Side chains at the interface of a minibinder and a bacterial cytidylyltransferase

A protein surface that mixes nonpolar side chains with charges, hydroxyls and exposed backbone poses a chemical problem: a binder must displace water while compensating any polar groups it covers. The site here, on bacterial 2-C-methyl-D-erythritol 4-phosphate cytidylyltransferase, is such a surface, formed mostly by helices and loops.

Target sequence: MAVFKNGEKLWAVVPAAGQGRRVGGAVPKQYLEIAGIPILTHSLNRLAAVQQVDAIFVGISETDRHWQRLPLPHGMQVASYTGGQSRGETVWLGLQALQEYASADDWVLVHDAARPCVQVEDIDALISAVVPSFEGGLLAVPITDTIKIANQDSTAKQTIDRRMLWGAQTPQLFRYSVLCTALQAVAHDLESISDESAAVEKLGLNPLIVQSAEGNIKITNSKDLRLAEFFLGKQS

Starting binder: GVMEKIRELKEILENNTFGKEDIPQLRKDIKEVMRFNMSDDFKKASDEDKEIVEYVLYEIADILEELEQ

Backbone model:
């Protein structure tokens, strides 16, 4: 259980500054409710249940009008900071907000606000696998569908051997210094990075892949709400 | 020791240009600097030495990003 050797802290960073316009309402998607609880609160509750997490920093829009009323997990230190124009910028600003608190050898756990179904056991497995390693790591799932490369005319060009392909998810876990170094190097183009592990790879590191359980979906549209409700109900 | 090597890296970085053939060595170097940055020796280092370590760390990362474009 106690995998940290030198009193390192674990800081969770949750980018939540997105506008969620796909749903068409005045309420950003992370504030929509599943079973009467905001999506963001579901995600925060999952992080708060991880024993090693020392605090959660949530990046919110400068114009956010919903955060002040958000139910927060009991017994967990949760702070907000002003996010940026993209997910990548919001994560980078979170690392800057951590600067006065974090040591270089502390851990950062980055998690999407819109992944409310992540299982605590999978986060525990990620921590256990990553902590002995310099490389960091991420939750991911194997690709189960046959993958095609398409031509510009929408015809199939080639079938890719999917045996080594994985769909990246969050949480992603890195040493504070490693993640700061990776994101600083791409700070001029943070909106072009797809996830934190891609930036870390550019340094020549190879983040560990840890398989997550079924249901760690990212809510991107209204159909995903019903699917997330199903997974949350199944896990209770 | 390791801090002396990092000072040498600073000089190399300031006085040279780099190409893609340098990427493997730069990747090796940045890992060594990262390990020092996360070490107890770094925590005990002077403010001046801490600045050098962080400069070298971030400068190598910038060079690597530029070379891969």
């Amino acid at each position: 259980m106690a995998v940290f050797k030198n009193g390192e802290k674990l800081w969770a960073v949750v980018p939540a500054a997105g506008q969620g316009r796909r749903v068409g309402g005045a309420v950003p998607k992370q504030y929509l409710e599943i079973a009467g609880i905001p999506i963001l609160t579901h995600s925060l509750n999952r992080l708060a249940a991880v024993q090693q997490v020392d605090a959660i920093f949530v990046g919110i829009s400068e114009t956010d009008r919903h955060w002040q009323r958000l139910p927060l997990p009991h017994g967990m230190q949760v702070a907000s900071y002003t996010g940026g124009q993209s997910r990548g910028e919001t994560v980078w600003l979170g690392l800057q907000a951590l600067q006065e608190y974090a040591s270089a050898d502390d851990w950062v756990l980055v998690h999407d606000a819109a992944r409310p179904c992540v299982q605590v056991e999978d986060i525990d497995a990620l921590i256990s696998a990553v902590v002995p390693s310099f490389e960091g790591g991420l939750l991911a799932v194997p690709i189960t569908d046959t993958i095609k490369i398409a031509n510009q005319d929408s015809t199939a060009k080639q079938t890719i051997d999917r045996r080594m392909l994985w769909g990246a998810q969050t949480p992603q876990l890195f040493r504070y210094s490693v993640l700061c170094t990776a994101l600083q190097a791409v700070a001029h183009d943070l909106e072009s990075i797809s996830d934190e592990s891609a930036a870390v790879e550019k340094l020549g590191l190879n983040p560990l892949i840890v398989q997550s359980a079924e249901g760690n979906i990212k809510i991107t549209n209204s159909k995903d709400l019903r699917l997330a409700e199903f997974f949350l109900g199944k896990q209770s | 020791g390791v801090m002396e090597k990092i000072r040498e890296l600073k000089e190399i970085l300031e006085n040279n240009t780099f190409g893609k053939e340098d990427i493997p060595q730069l990747r090796k170097d940045i890992k060594e600097v990262m390990r020092f940055n996360m070490s107890d020796d770094f925590k005990k280092a002077s403010d001046e030495d801490k600045e050098i370590v962080e400069y070298v760390l971030y400068e190598i990362a910038d060079i690597l990003e530029e070379l891969e474009q």

The binder is helical and 69 residues long, and every residue numbered above 100 belongs to the target. All structures and binding outcomes here are computed predictions, and none comes from an experiment. Each candidate is made from, and compared with, the current lead, meaning the best design so far.

Problem: Binder N37, in helix 2, hydrogen-bonds to target S177. Say whether changing N to G at position 37 leaves binding better or worse than in the starting design.

Solution: Far worse, by prediction. The candidate finds no reliable placement on the target. Glycine removes the bonding amide and also tends to loosen helices, so either effect could be responsible.

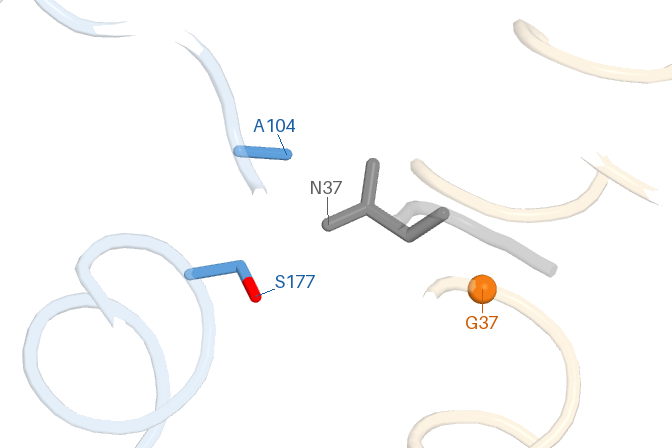
N to G at position 37, with the old side chain gray, the new residue orange and target A104 and S177 blue. Dashes in these pictures mark polar contacts in a single prediction; the text follows the consensus of the predictions, so the two can differ.

Problem: Binder M38, in helix 2, rests against target A104, D105, F134 and R175. State how M to K at position 38 alters the interaction.

Solution: The predicted interaction is greatly diminished, and no convincing complex forms. Although lysine might pair with D105, its charge probably sits poorly beside R175 and the F134 ring, where methionine is neutral.

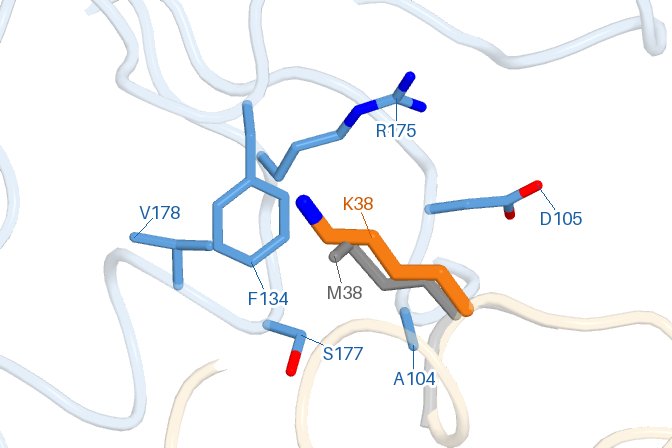
M to K at position 38, overlaid on the earlier pose near target D105, F134 and R175.

Problem: In binder helix 4, A61 grazes target T181, A185 and L203, while E65 lies against A185 and V186. Claim: A to V at position 61 with E to T at position 65 makes a better binder. Agree or disagree?

Solution: Disagree; it is predicted to bind worse. V61 meets A185 and K202, but T65 only brushes K202. The binder shifts: K31 gains a salt bridge to target E135 but leaves L205, R27 leaves G204, and M34 leaves F134. Two beta-branched side chains may fit this helix awkwardly, though their effects cannot be separated.

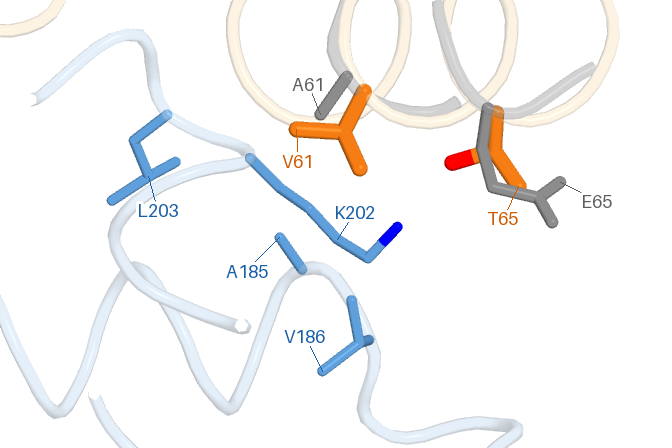
A to V at position 61 and E to T at position 65 near target A185, V186 and K202, with the old binder overlaid on the new pose.

Problem: The current lead is still the starting design, with N37 bonded to target S177. Tighter or looser binding after N to T at position 37?

Solution: Much looser, in the prediction, with no dependable pose. Threonine can form hydrogen bonds, but it is shorter and branched. Taken with the glycine result, this suggests that asparagine's reach and geometry matter.

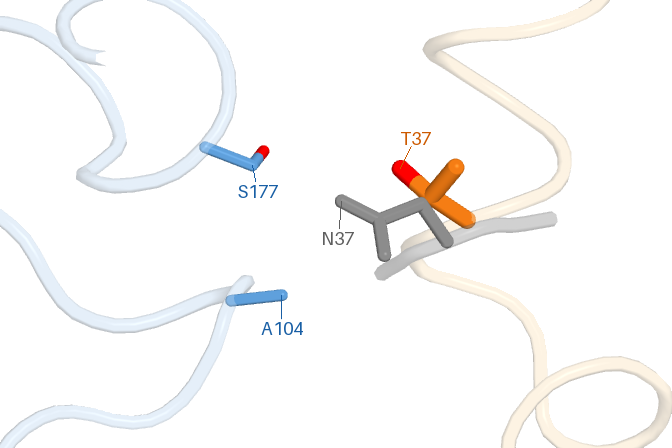
N to T at position 37 beside target A104 and S177.

Problem: Binder R27, in helix 2, lies against target loop residue G204. Would a candidate with R to Y at position 27 bind better or worse than the current lead?

Solution: Far worse, as computed, and its position on the target is uncertain. Glycine offers only backbone, which a flexible arginine may follow more easily than a rigid ring can.

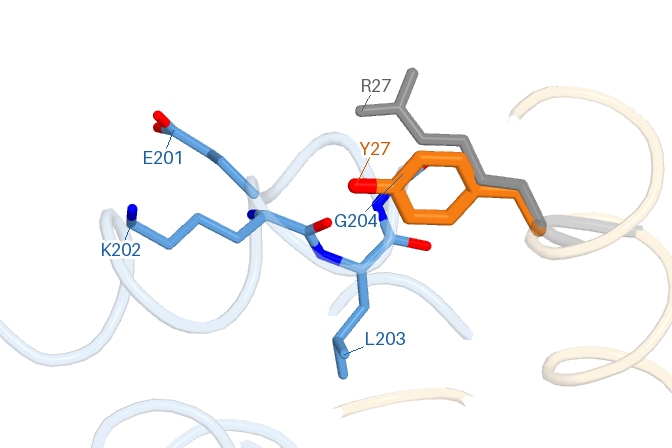
R to Y at position 27, overlaid on the earlier pose near target K202, L203 and G204.

Problem: Binder E65 touches target A185 and V186. Would E to K at position 65 be a gain or a loss for binding?

Solution: A predicted loss. K65 keeps V186 but gives up A185. Poorer coverage of this nonpolar patch is a plausible cause, although the reversed charge could also contribute.

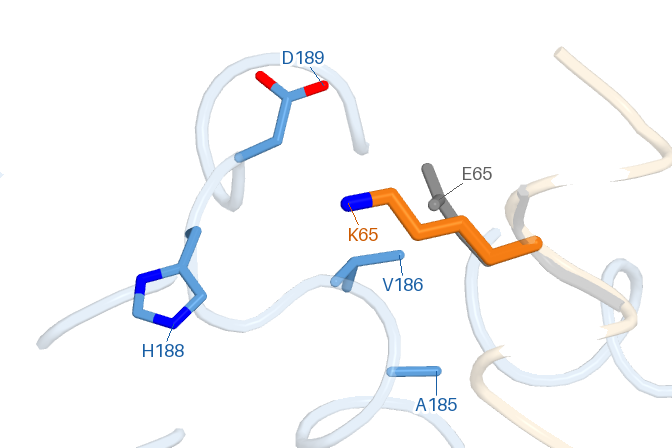
E to K at position 65 near target A185, V186, H188 and D189.

Problem: In binder helix 4, Y58 contacts target T181 and Q184, and E65 contacts A185 and V186. Say whether Y to Q at position 58 with E to F at position 65 leaves binding better or worse.

Solution: Better, by prediction, and both replacements pass into the current lead. Q58 keeps the tyrosine's partners and adds a hydrogen bond to the T181 backbone, though binder M34 loses touch with T181. F65 spreads across A182, A185, V186, K202 and L203. A ring probably suits this largely nonpolar patch better than a carboxylate does, but neither replacement is tested alone.

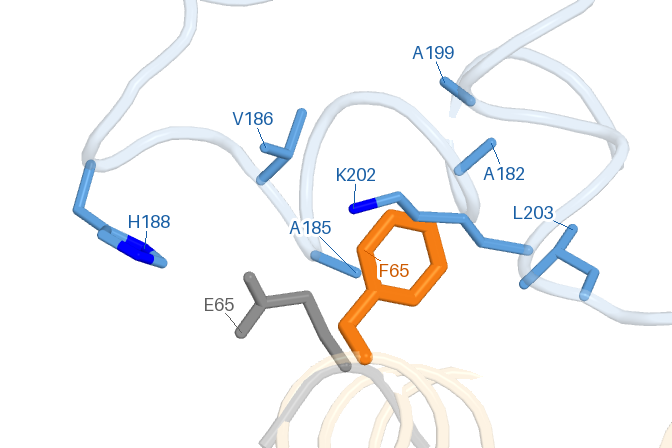
E to F at position 65 among target A182, A185, V186, K202 and L203.

Problem: Binder R27 meets target G204, and A61 sits just within reach of T181, A185 and L203. State how R to S at position 27 with A to H at position 61 alters the interaction.

Solution: The modelled interaction is sharply diminished, with no trustworthy bound arrangement. Serine may fall short of the loop, or histidine may crowd the space that alanine occupies. Either or both could be at fault.

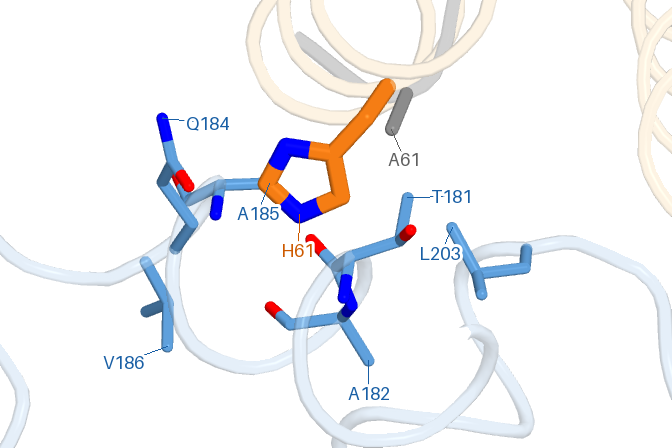
A to H at position 61, overlaid on the earlier pose near target T181, A185 and L203.

Problem: Binder K31, in helix 2, lies along target F134 and L205 and hydrogen-bonds to the G204 backbone, while F65 covers the patch around V186. Claim: K to I at position 31 with F to S at position 65 improves on the current lead. Agree or disagree?

Solution: Disagree; predicted binding is far worse. I31 retains F134 and L205 but cannot make the hydrogen bond. S65 reaches only A185, bonding to its backbone. Elsewhere, R27 gains a bond to the K202 backbone, while Q58 loses Q184 and L64 loses L203. The new polar contacts apparently cannot make up for losing the ring and the amine together.

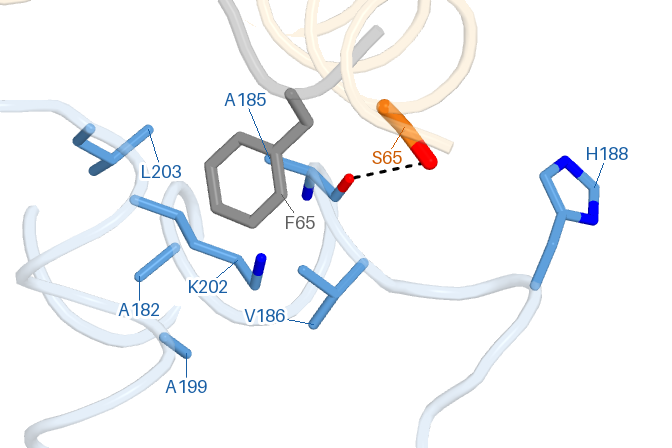
F to S at position 65 near target A185, V186, K202 and L203.

Problem: Binder K43, in helix 3, forms a salt bridge with target D105, and L57, in helix 4, touches T181. Tighter or looser binding after K to N at position 43 with L to Y at position 57?

Solution: Much looser, as modelled, and no credible pose emerges. Neutral asparagine cannot keep the salt bridge, and tyrosine may be too bulky beside T181. The share due to each is unknown.

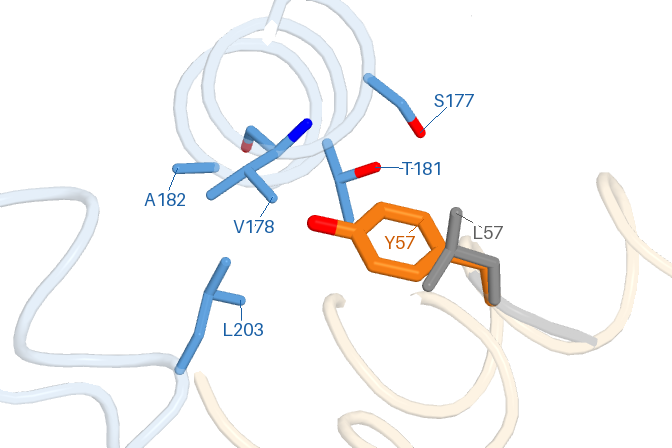
L to Y at position 57, overlaid on the earlier pose near target S177, V178 and T181.

Problem: In the current lead, M38 contacts target A104, D105, F134, R175 and V178, while D62, in helix 4, skims A185. Would M to F at position 38 with D to M at position 62 give a better or worse binder?

Solution: A far worse one, by prediction. M62 settles against A185, and F38 keeps F134, R175 and V178 but loses A104 and D105. As with lysine earlier, the result hints that position 38 needs a chain both neutral and flexible, although the replacement at 62 may share the blame.

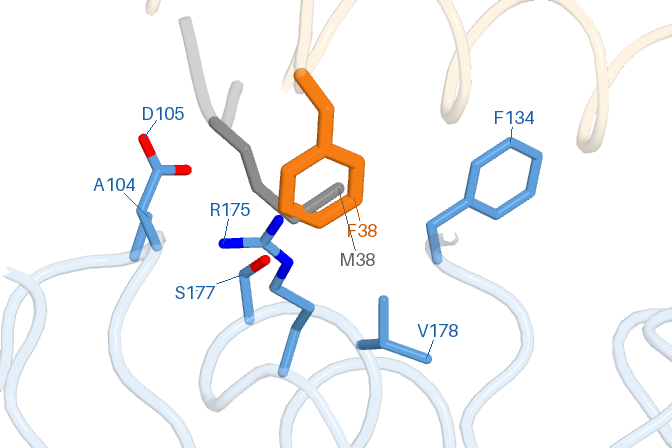
M to F at position 38 among target A104, D105, F134, R175 and V178.

Problem: Binder M34, in helix 2, now sits among target F134, V178, L203 and L205. Would M to F at position 34 be a gain or a loss?

Solution: A computed gain, and this candidate becomes the current lead. F34 keeps F134, V178 and L203 and trades L205 for T181. The broad, rigid ring probably fills this hydrophobic hollow more snugly than methionine.

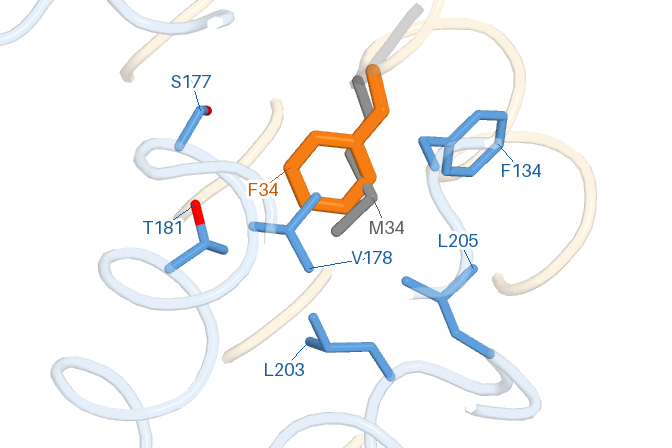
M to F at position 34 among target F134, V178, T181 and L203.

Problem: In the current lead, Q58 rests only on target Q184. Say whether Q to R at position 58 leaves binding better or worse.

Solution: Neither; predicted binding is about equal, so Q58 stays. R58 rests on the same residue. Either long polar chain seems able to supply this contact, and the added charge finds no partner.

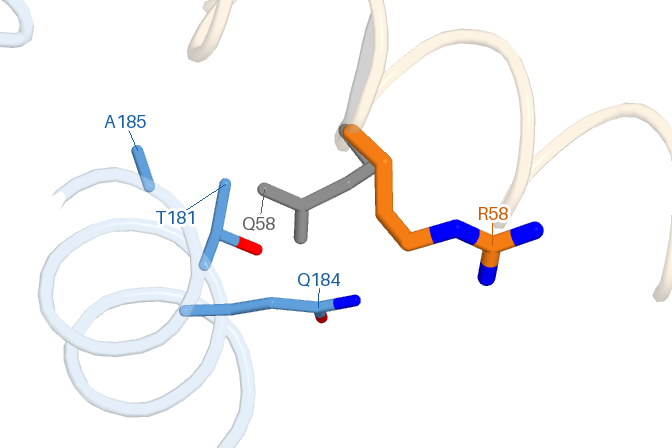
Q to R at position 58 beside target T181, Q184 and A185.

Problem: Binder K31 runs alongside target F134 and L205. State how K to M at position 31 alters the interaction.

Solution: The computed interaction is severely diminished, and the binder cannot be placed with confidence. Like isoleucine earlier, methionine lacks the amine that bonds to the G204 backbone in some models. That bond is not seen in the current lead, however, so the contacts do not fully explain the result.

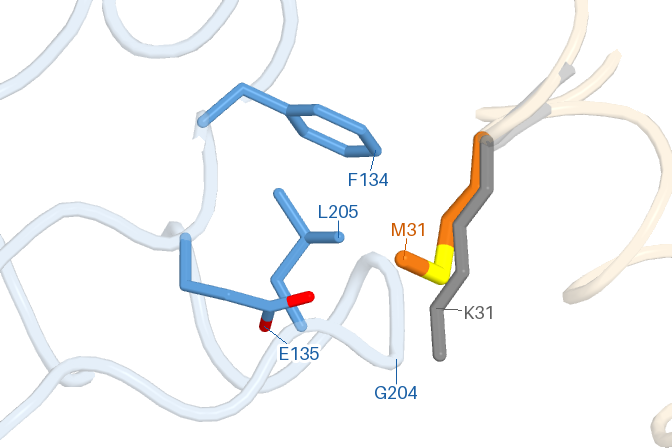
K to M at position 31, overlaid on the earlier pose near target F134, E135, G204 and L205.

Problem: Binder E68, near the end of helix 4, makes only glancing contact with target K202. Claim: E to Q at position 68 gives a better binder. Agree or disagree?

Solution: Agree; it is predicted to bind better, and the replacement is kept. Q68 hydrogen-bonds to the K202 backbone. The likely reason is that an amide can donate a hydrogen bond to a backbone carbonyl, which a carboxylate cannot do.

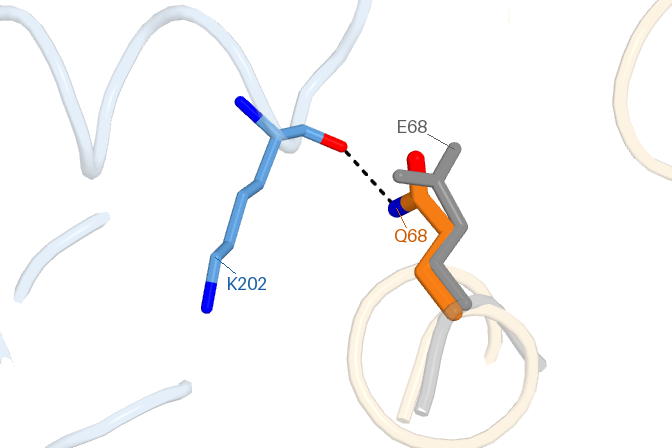
E to Q at position 68 beside target K202.

Problem: Binder F34 nestles against target F134, V178, T181 and L203. Tighter or looser binding after F to Y at position 34?

Solution: Far looser, in the prediction, with no well-defined complex, so F34 stays. Tyrosine adds only a hydroxyl, which probably lacks room or a bonding partner in a hollow that accepts methionine and phenylalanine.

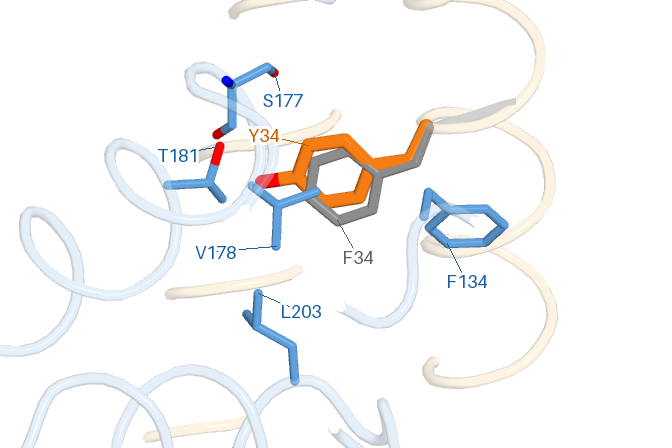
F to Y at position 34, overlaid on the earlier pose near target F134, V178, T181 and L203.

The best design overall carries M to F at position 34, Y to Q at position 58, E to F at position 65 and E to Q at position 68. It is predicted to bind far better than the starting design, through a confidently modelled interface.

Final binder: GVMEKIRELKEILENNTFGKEDIPQLRKDIKEVFRFNMSDDFKKASDEDKEIVEYVLQEIADILFELQQ

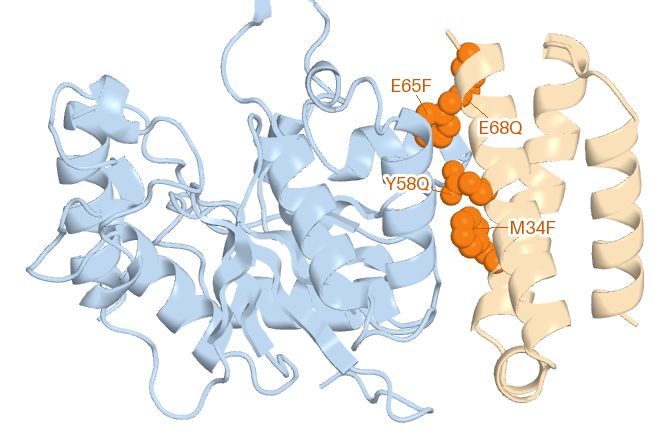
The final complex, with the target pale blue, the binder pale orange and the side chains that differ from the start as orange spheres.

The predictions favor a nonpolar center: phenylalanine at binder position 34 against target F134, V178 and L203, flexible methionine at 38 between F134 and the D105 loop, and, judging from paired replacements, phenylalanine at 65 over A185 and V186, with L64 alongside on L203.

Around that center they favor well-placed polar groups: asparagine at 37 for target S177, lysine at 31 by the G204 backbone and glutamine at 68 for the K202 backbone. Binder R27 on G204 and the salt bridge from K43 to D105 also appear worth keeping, though the bridge is never tested alone. Position 58 accepts glutamine or arginine.

The predictions disfavor tyrosine at 27 or 34, methionine at 31, a shorter side chain at 37 and lysine at 38 or 65. Less certainly, since the evidence comes from pairs, they also argue against a ring at 38 or 57, added bulk at 61 and a small polar residue at 65.